Residue replacements in a minibinder against elongation factor Ts

The target is elongation factor Ts from Bacteria candidate phyla.

Target sequence: MPISMDQIKKLRELTGARILDCQKALQEADGDLDKAVAAVEAKGLAKADKIQDRETKVGYIATYTHNTGMVAAMVEMLCETDFVAANEEFRQMVRDIAMQVAAMGAESVEDLLQQDSIKDSEKTIELVIKTLSGKIGEKMTLSRFERYAIES

Starting binder sequence: PPESPEERRLRRLHREMVRALVEGDVERTERAARRYFAFVRELGLDDVPDEHGIDESVVIRVAREGRYIDRLREILSDRLDDLLVVLEHRRAQ

Predicted starting complex, target first:
Amino acid sequence: MPISMDQIKKLRELTGARILDCQKALQEADGDLDKAVAAVEAKGLAKADKIQDRETKVGYIATYTHNTGMVAAMVEMLCETDFVAANEEFRQMVRDIAMQVAAMGAESVEDLLQQDSIKDSEKTIELVIKTLSGKIGEKMTLSRFERYAIES
Amino acid sequence: PPESPEERRLRRLHREMVRALVEGDVERTERAARRYFAFVRELGLDDVPDEHGIDESVVIRVAREGRYIDRLREILSDRLDDLLVVLEHRRAQ
Repeated sequence: MPISMDQIKKLRELTGARILDCQKALQEADGDLDKAVAAVEAKGLAKADKIQDRETKVGYIATYTHNTGMVAAMVEMLCETDFVAANEEFRQMVRDIAMQVAAMGAESVEDLLQQDSIKDSEKTIELVIKTLSGKIGEKMTLSRFERYAIES
Repeated sequence: PPESPEERRLRRLHREMVRALVEGDVERTERAARRYFAFVRELGLDDVPDEHGIDESVVIRVAREGRYIDRLREILSDRLDDLLVVLEHRRAQ
């Protein structure tokens, strides 16, 4: 069956994957959207694992301050190019992680990576990062964070 | 079905831009990038979402700075493939 542009657009809305990858996944799944979603996500995760050895030397620092003004966090996320550092989806992810740190705290980067995301409860922070890394095709490194809180 | 004249021209303009970029010819890159992106806009393809936001000004800057050339080439190749999918579907309509 020929895959329609409407099917591609729908898969892209659900996954954020490139148009060509959406077309291929739908073709291989014979138009089955659920199978295509799973295939696209698996390919993105495999890509993220494949590029783990790359160097990351640019990035974005996001901050979040709770509306009470009594808790704040700062997160540094590194990536490979300034294109990605300026990318709004990348920057929004880093801001979301800053909010995560403010809300939950963390003992270390490794601890933060294993936390369930407040914004997407089905994913760990590590999986959130890997998903975007696979979609964009650049390694991303959660390098460091700080959290300040005024004690009660 | 065989590619349309628009698809062949898009590939040719892309190839000319990337070749100039890889060879380090800044002035030729500038001219080729302007022609490629002008054609993308002529075809109405600039509405196709682009997560990297690459236009001719970015390509020209990369050519002048000499940084990220291999990554930009990959990004532009992936973008071309996506645009060709869009054109293929337009042709089939």

All structures and effects on binding described here come from computational prediction, not from laboratory measurement.

1. The starting binder is the initial reference, the best design so far, on which the next is built. Its loop residue Glu51, which forms a salt bridge with target Arg12, hydrogen-bonds through the backbone to Asn87 and rests against Lys135, is changed to Asn. The replacement appears favorable to predicted binding and enters the reference. Asn51 keeps the Asn87 and Lys135 contacts and hydrogen-bonds to Arg12 and the backbones of Gly16 and Lys135. A short amide, able to both donate and accept hydrogen bonds, probably suits this site better than a longer acid.

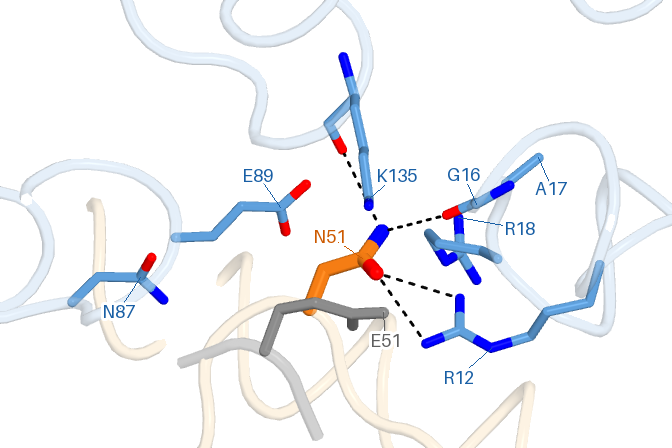
Glu51 to Asn near target Arg12, Gly16, Asn87 and Lys135, with the old side chain gray, the new one orange and target residues blue. Throughout, dashed lines are the polar contacts of just the one model drawn; the discussion ignores those that don't recur across predictions.

2. Binder Pro49, a loop residue lying against target Arg12, is replaced by Lys. Predicted target engagement is reduced relative to the reference. Lys49 makes a backbone hydrogen bond to Arg12, but binder Asn51 loses its own bond to that arginine. The rigid proline ring may help hold the loop in position.

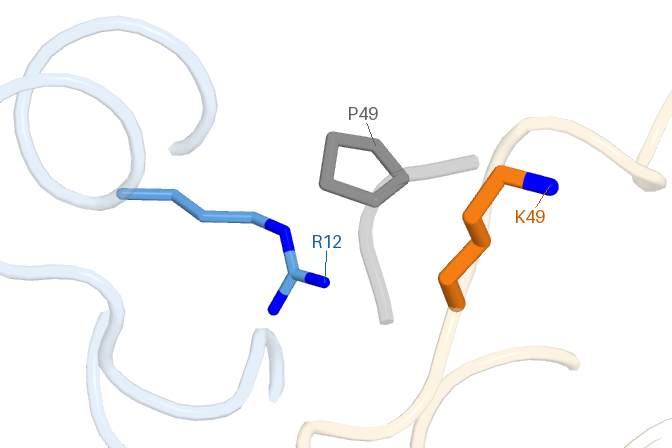
Pro49 to Lys beside target Arg12.

3. Asp78, in the binder's helix 4, meets target Arg18 through packing, a backbone hydrogen bond and a salt bridge, and is changed to Leu. The variant is predicted to be an equivalent binder, and the reference stands. Leu78 retains everything but the salt bridge, which suggests that the charge here is dispensable.

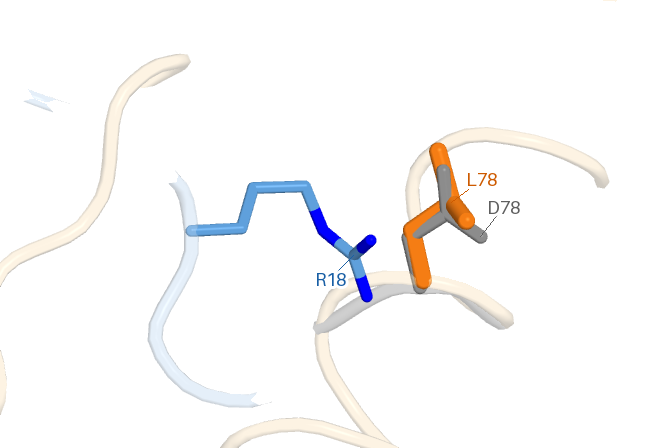
Asp78 to Leu beside target Arg18.

4. Binder Val86, which sits in helix 4 against target Met5, becomes Thr. The computed effect on binding is negative. Thr86 still touches Met5, so the contacts do not explain the decline, although a hydroxyl may be a poorer neighbor for methionine than the methyl group it replaces.

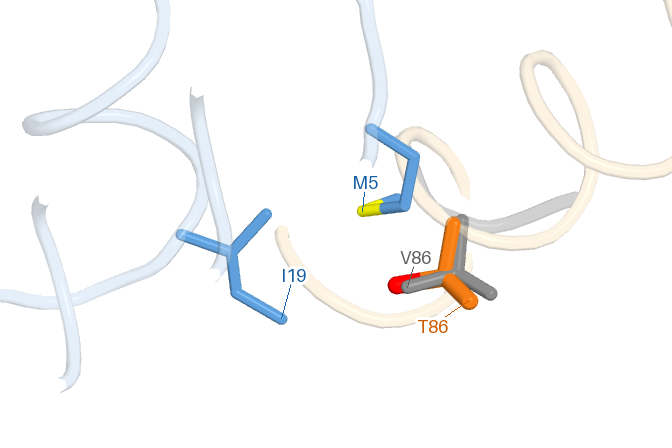
Val86 to Thr near target Met5 and Ile19.

5. Pro49, the binder's loop contact with target Arg12, is changed to Gln. In the model, this seems unfavorable to binding. Gln49 bonds to Arg12 through the backbone while Asn51 loses its bond to that residue, and binder His52 gives up its bond to target Ile136 and packs on Phe83. Since Gln is neutral, loss of the ring is a likelier cause than the charge that Lys introduced.

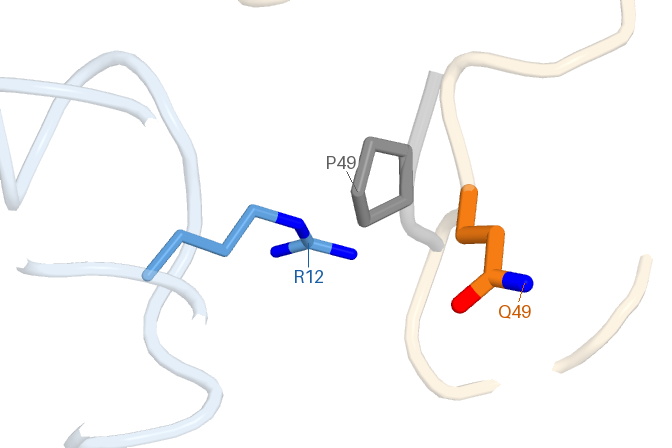
Pro49 to Gln beside target Arg12.

6. The same Pro49, resting on target Arg12, is replaced by Leu. Modelled engagement falls below that of the reference. Leu49 has no stable contact, Asn51 loses its bonds to target Arg12, Gly16 and Asn87, and binder His52 instead meets target Asn87, Glu89 and Lys135. Charged, polar and hydrophobic substitutes all disturb Asn51, consistent with proline shaping the loop.

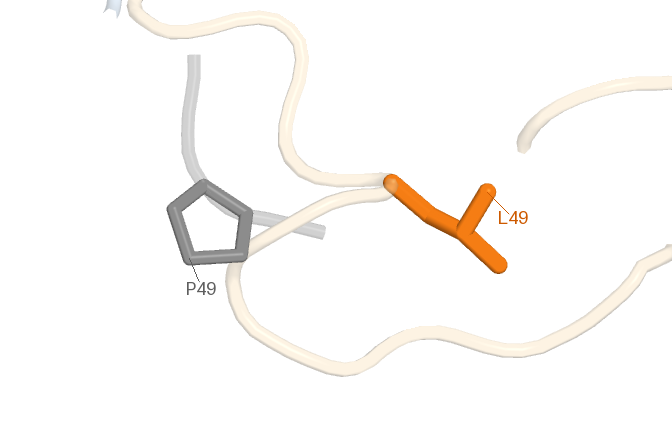
Pro49 to Leu, with the old binder laid onto the new pose and no target residue near enough to be drawn.

7. This design combines His52 to Ser, Arg71 to Leu and His89 to Tyr. In the reference, loop residue His52 packs and bonds with target Ile136. In helix 4, Arg71 touches Thr81, bonds to the Ile136 and Gly137 backbones and pairs with Glu138, while His89 lies on Ser4, Met5 and Ile8 and bonds to Gln23. The prediction is a severely impaired binder. Ser52 makes a backbone bond to Asn87, Leu71 merely rests on Glu138, and Tyr89 gains Ile3 but loses Gln23. The lost arginine bonds are a plausible cause, though this design cannot separate the replacements.

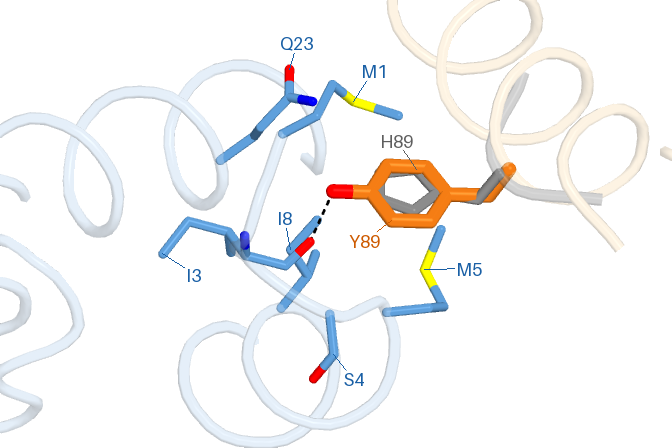
His89 to Tyr near target Ile3, Ser4, Met5, Ile8 and Gln23.

8. Asn51 to Thr is made together with Arg61 to Ser and Asp82 to Met. Asn51 carries the loop's hydrogen-bond network, and Arg61 in helix 3 pairs with target Asp82. The binder's own Asp82, in helix 4, pairs with target Arg18, touches Ile19 and bonds to the Leu20 backbone. The predicted effect on binding is strongly negative. No reliable bound arrangement emerges, perhaps because polar contacts are removed from several regions at once.

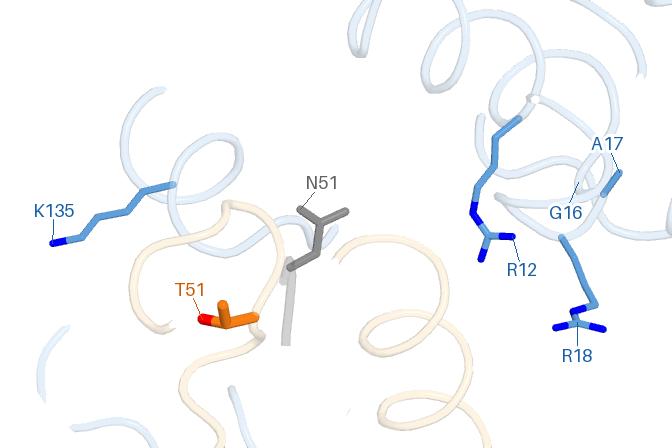
Asn51 to Thr near target Arg12, Gly16, Arg18 and Lys135.

9. Binder His52, which lies against target Ile136 and bonds to its backbone, becomes Tyr. This appears unfavorable to computed binding. Tyr52 keeps the bond and packs on Phe83, but binder Asn51 loses contact with Lys135 and binder Arg71 loses its bond to Gly137. The larger ring may displace these neighboring interactions.

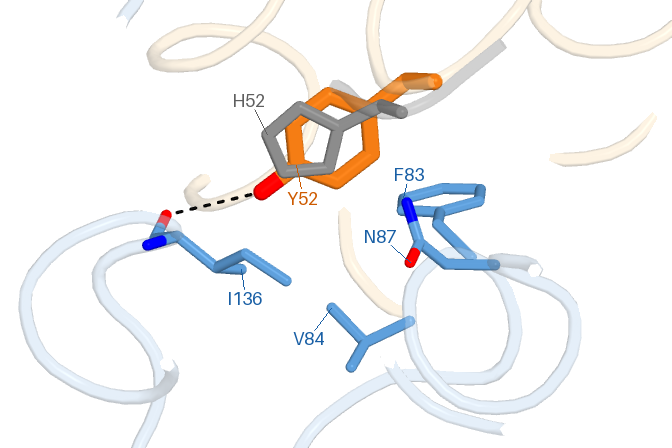
His52 to Tyr near target Phe83, Val84, Asn87 and Ile136.

10. The replacements are Glu65 to Asp, Tyr68 to Lys and Val85 to Leu. Glu65 in helix 3 lies near the like-charged target Asp82, loop residue Tyr68 covers target Thr81, Asp82 and Phe83, and Val85 in helix 4 fits against Ile19, Leu20 and Gln23. Predicted engagement is greatly reduced. The model cannot place the binder with confidence. Loss of the aromatic surface or crowding by leucine could contribute, but neither is tested alone.

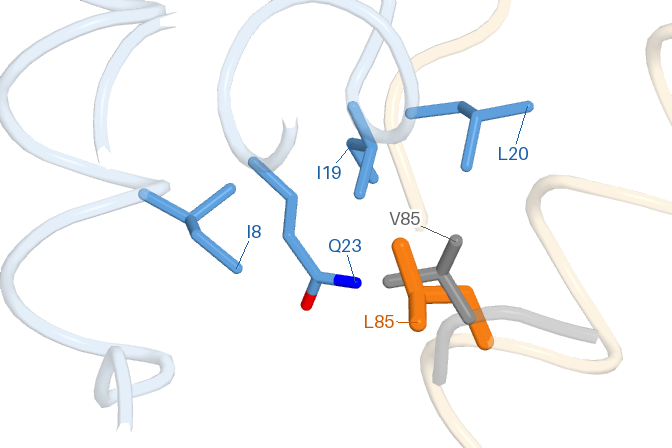
Val85 to Leu near target Ile8, Ile19, Leu20 and Gln23.

11. Binder Arg71, which touches target Thr81, bonds to the Ile136 and Gly137 backbones and pairs with Glu138, is changed to Leu on its own. The computed verdict is a greatly impaired binder. Leu71 retains only the Thr81 contact, and binder Val62 leaves Phe83. Leucine offers neither charge nor side-chain hydrogen-bond donors, and this replacement could by itself account for the decline in design 7.

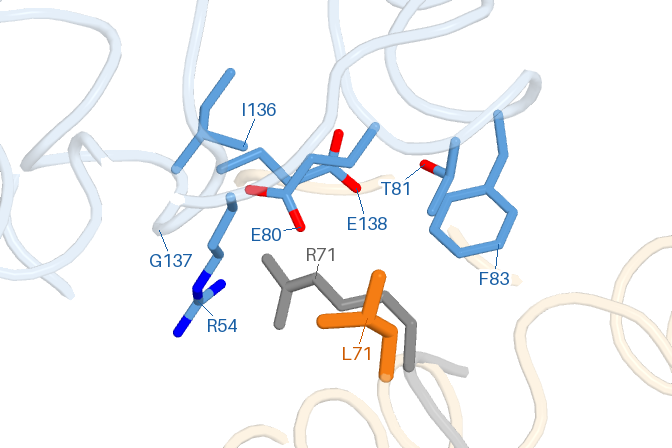
Arg71 to Leu near target Thr81, Ile136, Gly137 and Glu138.

12. Pro49 to Gln is combined with Asp78 to Gly and Glu88 to Arg. Pro49 touches target Arg12 and Asp78 pairs with Arg18, whereas Glu88 in helix 4 has no persistent partner. The modelled effect on binding is negative. Gln49 and Arg88 make no lasting contact, and Gly78 keeps only the backbone bond to Arg18. Asn51 loses its bonds to Arg12, Gly16 and Asn87, as in design 6. Gln49 is unfavorable alone and may suffice to explain the result.

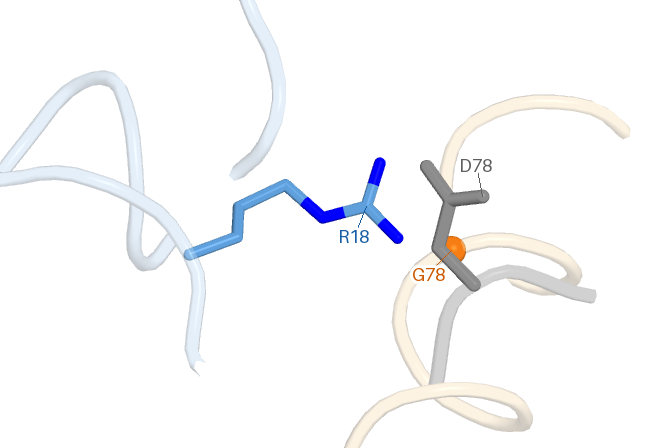
Asp78 to Gly beside target Arg18.

13. His52, the binder's loop contact with target Ile136, is replaced by Val. The prediction suggests that this is favorable to binding, and the design becomes the reference. Val52 packs on Phe83 and makes a backbone bond to Asn87, while binder Arg71 gains packing on Glu138. Unlike tyrosine, the compact valine seems to reach this hydrophobic surface without disturbing Asn51 or Arg71.

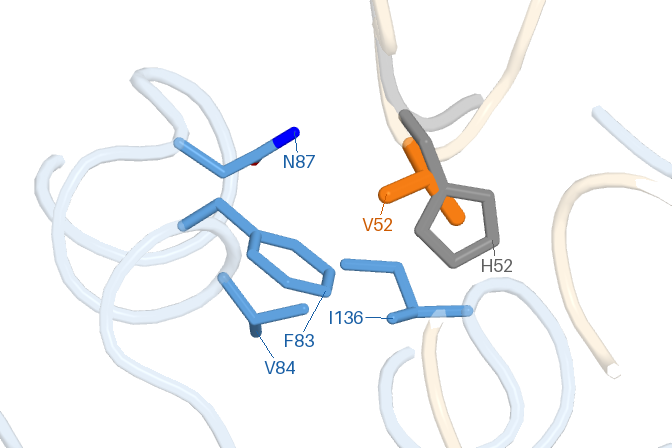
His52 to Val near target Phe83, Val84, Asn87 and Ile136.

14. This design carries Ile54 to Met, Arg71 to Gln and Asp82 to Asn. Binder loop residue Ile54 rests on target Phe83, Arg71 engages Thr81 and Ile136 through Glu138, and binder Asp82 pairs with Arg18. Computed engagement drops far below that of the reference. Met54 loses Phe83, Gln71 keeps only Thr81, and Asn82 bonds to the Ile19 and Leu20 backbones but leaves Arg18. Neutral amides cannot preserve the salt bridges, which probably matters, although the individual costs are unknown.

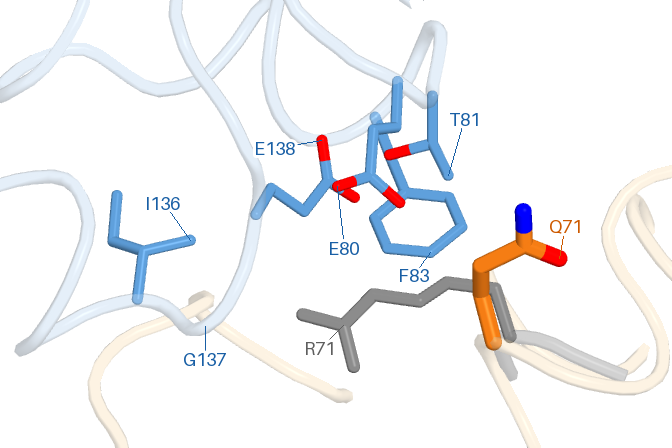
Arg71 to Gln near target Thr81, Ile136, Gly137 and Glu138.

15. Asp50 to Trp, Arg71 to Lys and Glu88 to Leu are introduced together. Loop residue Asp50 only grazes target Arg12, as Glu88 does Gln23, while Arg71 holds Ile136 through Glu138. The variant is predicted to be a much poorer binder. Trp50 and Leu88 find no stable partner, and Asn51 loses its bonds to Arg12, Gly16 and Asn87. Lys71 pairs with Glu80 instead of Glu138 and lacks the arginine's bonds to the target backbone. Both the disturbed loop and the altered contacts at position 71 may contribute.

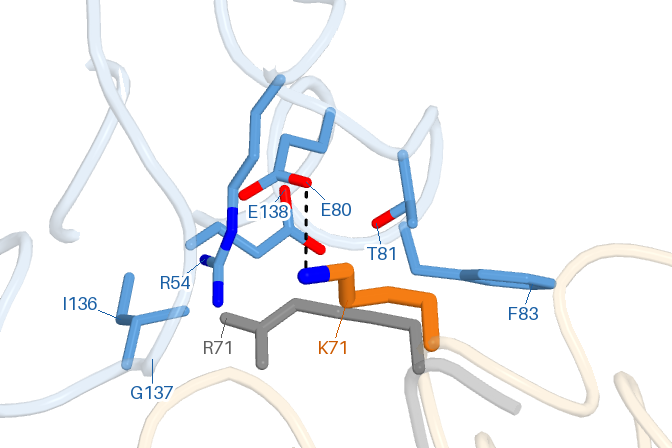
Arg71 to Lys near target Arg54, Glu80, Thr81 and Glu138.

16. The replacements are Asp50 to Thr, Val62 to Thr and Asp78 to Asn. Asp50 brushes target Arg12, Val62 in helix 3 rests on Phe83, and Asp78 pairs with Arg18. The predicted effect on binding is positive, and all three pass into the reference. Thr50 makes a backbone bond to Arg12, Thr62 has only marginal contact with Phe83, and Asn78 keeps its packing and backbone bond with Arg18. Binder Tyr68 gains a hydrogen bond to target Asp82, while Arg61 loses its salt bridge there and Val52 loses Phe83 and Asn87. These mixed changes do not clearly explain the gain, and no single replacement can be credited.

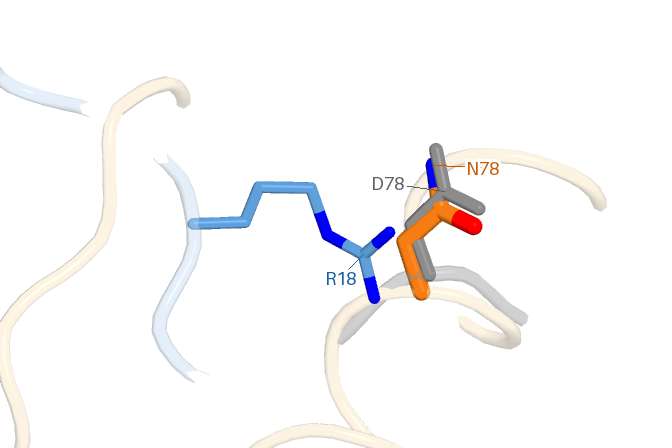
Asp78 to Asn beside target Arg18.

17. Val48 to Ile is combined with Arg71 to Lys and Glu88 to Thr. Loop residue Val48 and helical Glu88 make only glancing contact with target Ile19 and Gln23, respectively, while Arg71 engages Thr81, Ile136 and Glu138. The combination seems highly unfavorable to predicted binding. Ile48 remains marginal, Thr88 has no steady partner, and Lys71 again turns to Glu80, near the like-charged target Arg54. Binder Pro49 loses its packing on Arg12, and Tyr68 its bond to target Asp82. Lysine is never tested alone, but both designs containing it suggest that charge cannot substitute for arginine's reach and hydrogen bonding.

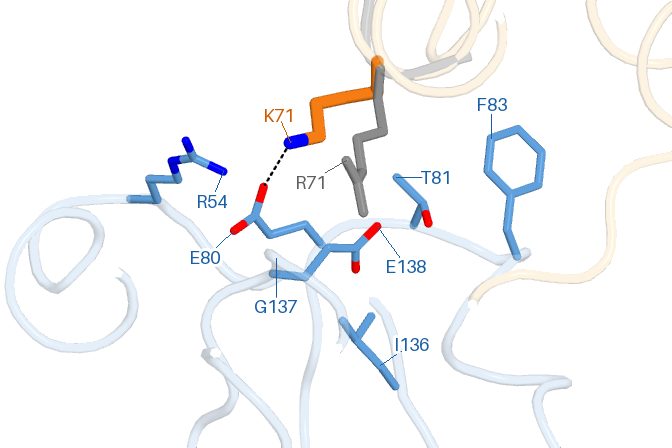
Arg71 to Lys near target Glu80, Thr81, Ile136 and Glu138.

Design 16 is the best overall, with a confidently modelled interface and far better predicted binding than the starting binder. It carries Asp50 to Thr, Glu51 to Asn, His52 to Val, Val62 to Thr and Asp78 to Asn.

Final binder sequence: PPESPEERRLRRLHREMVRALVEGDVERTERAARRYFAFVRELGLDDVPTNVGIDESVVIRTAREGRYIDRLREILSNRLDDLLVVLEHRRAQ

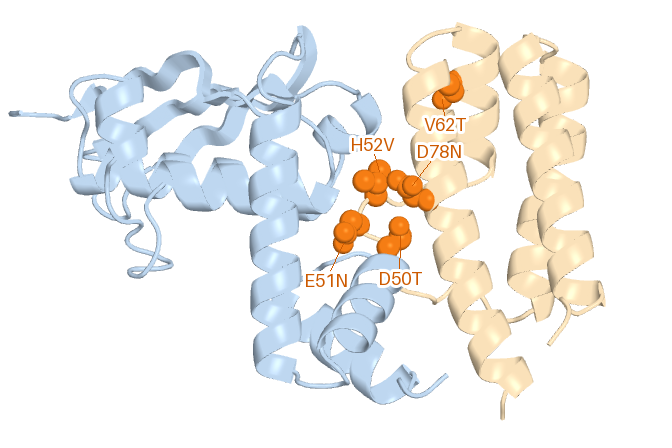
The final complex, with the target pale blue, the binder pale orange and side chains that differ from the start as orange spheres.

The predictions favor a binder that covers target Phe83 with hydrophobic side chains, here Ile54, Val58, Tyr68, Leu72 and Ile75, and places hydrogen-bonding groups around that patch. The clearest preference is for Arg at binder position 71, facing target Glu138 and the Ile136 backbone, since every design that replaces it fares far worse. In the loop, they favor Pro at 49 against target Arg12, the short amide of Asn at 51 between Arg12, Gly16 and Lys135, and a compact Val at 52, which finally rests on Ile136.

Along helix 4, the best design keeps binder Asp82 paired with target Arg18, Val85 against Ile19 and Leu20, and His89 against Ser4 and Met5, although these positions are varied only in combination. Position 78 appears not to need a charge. The predictions argue against replacing Pro49 or Arg71, enlarging position 52 to Tyr, or putting polar Thr in place of Val86 beside target Met5.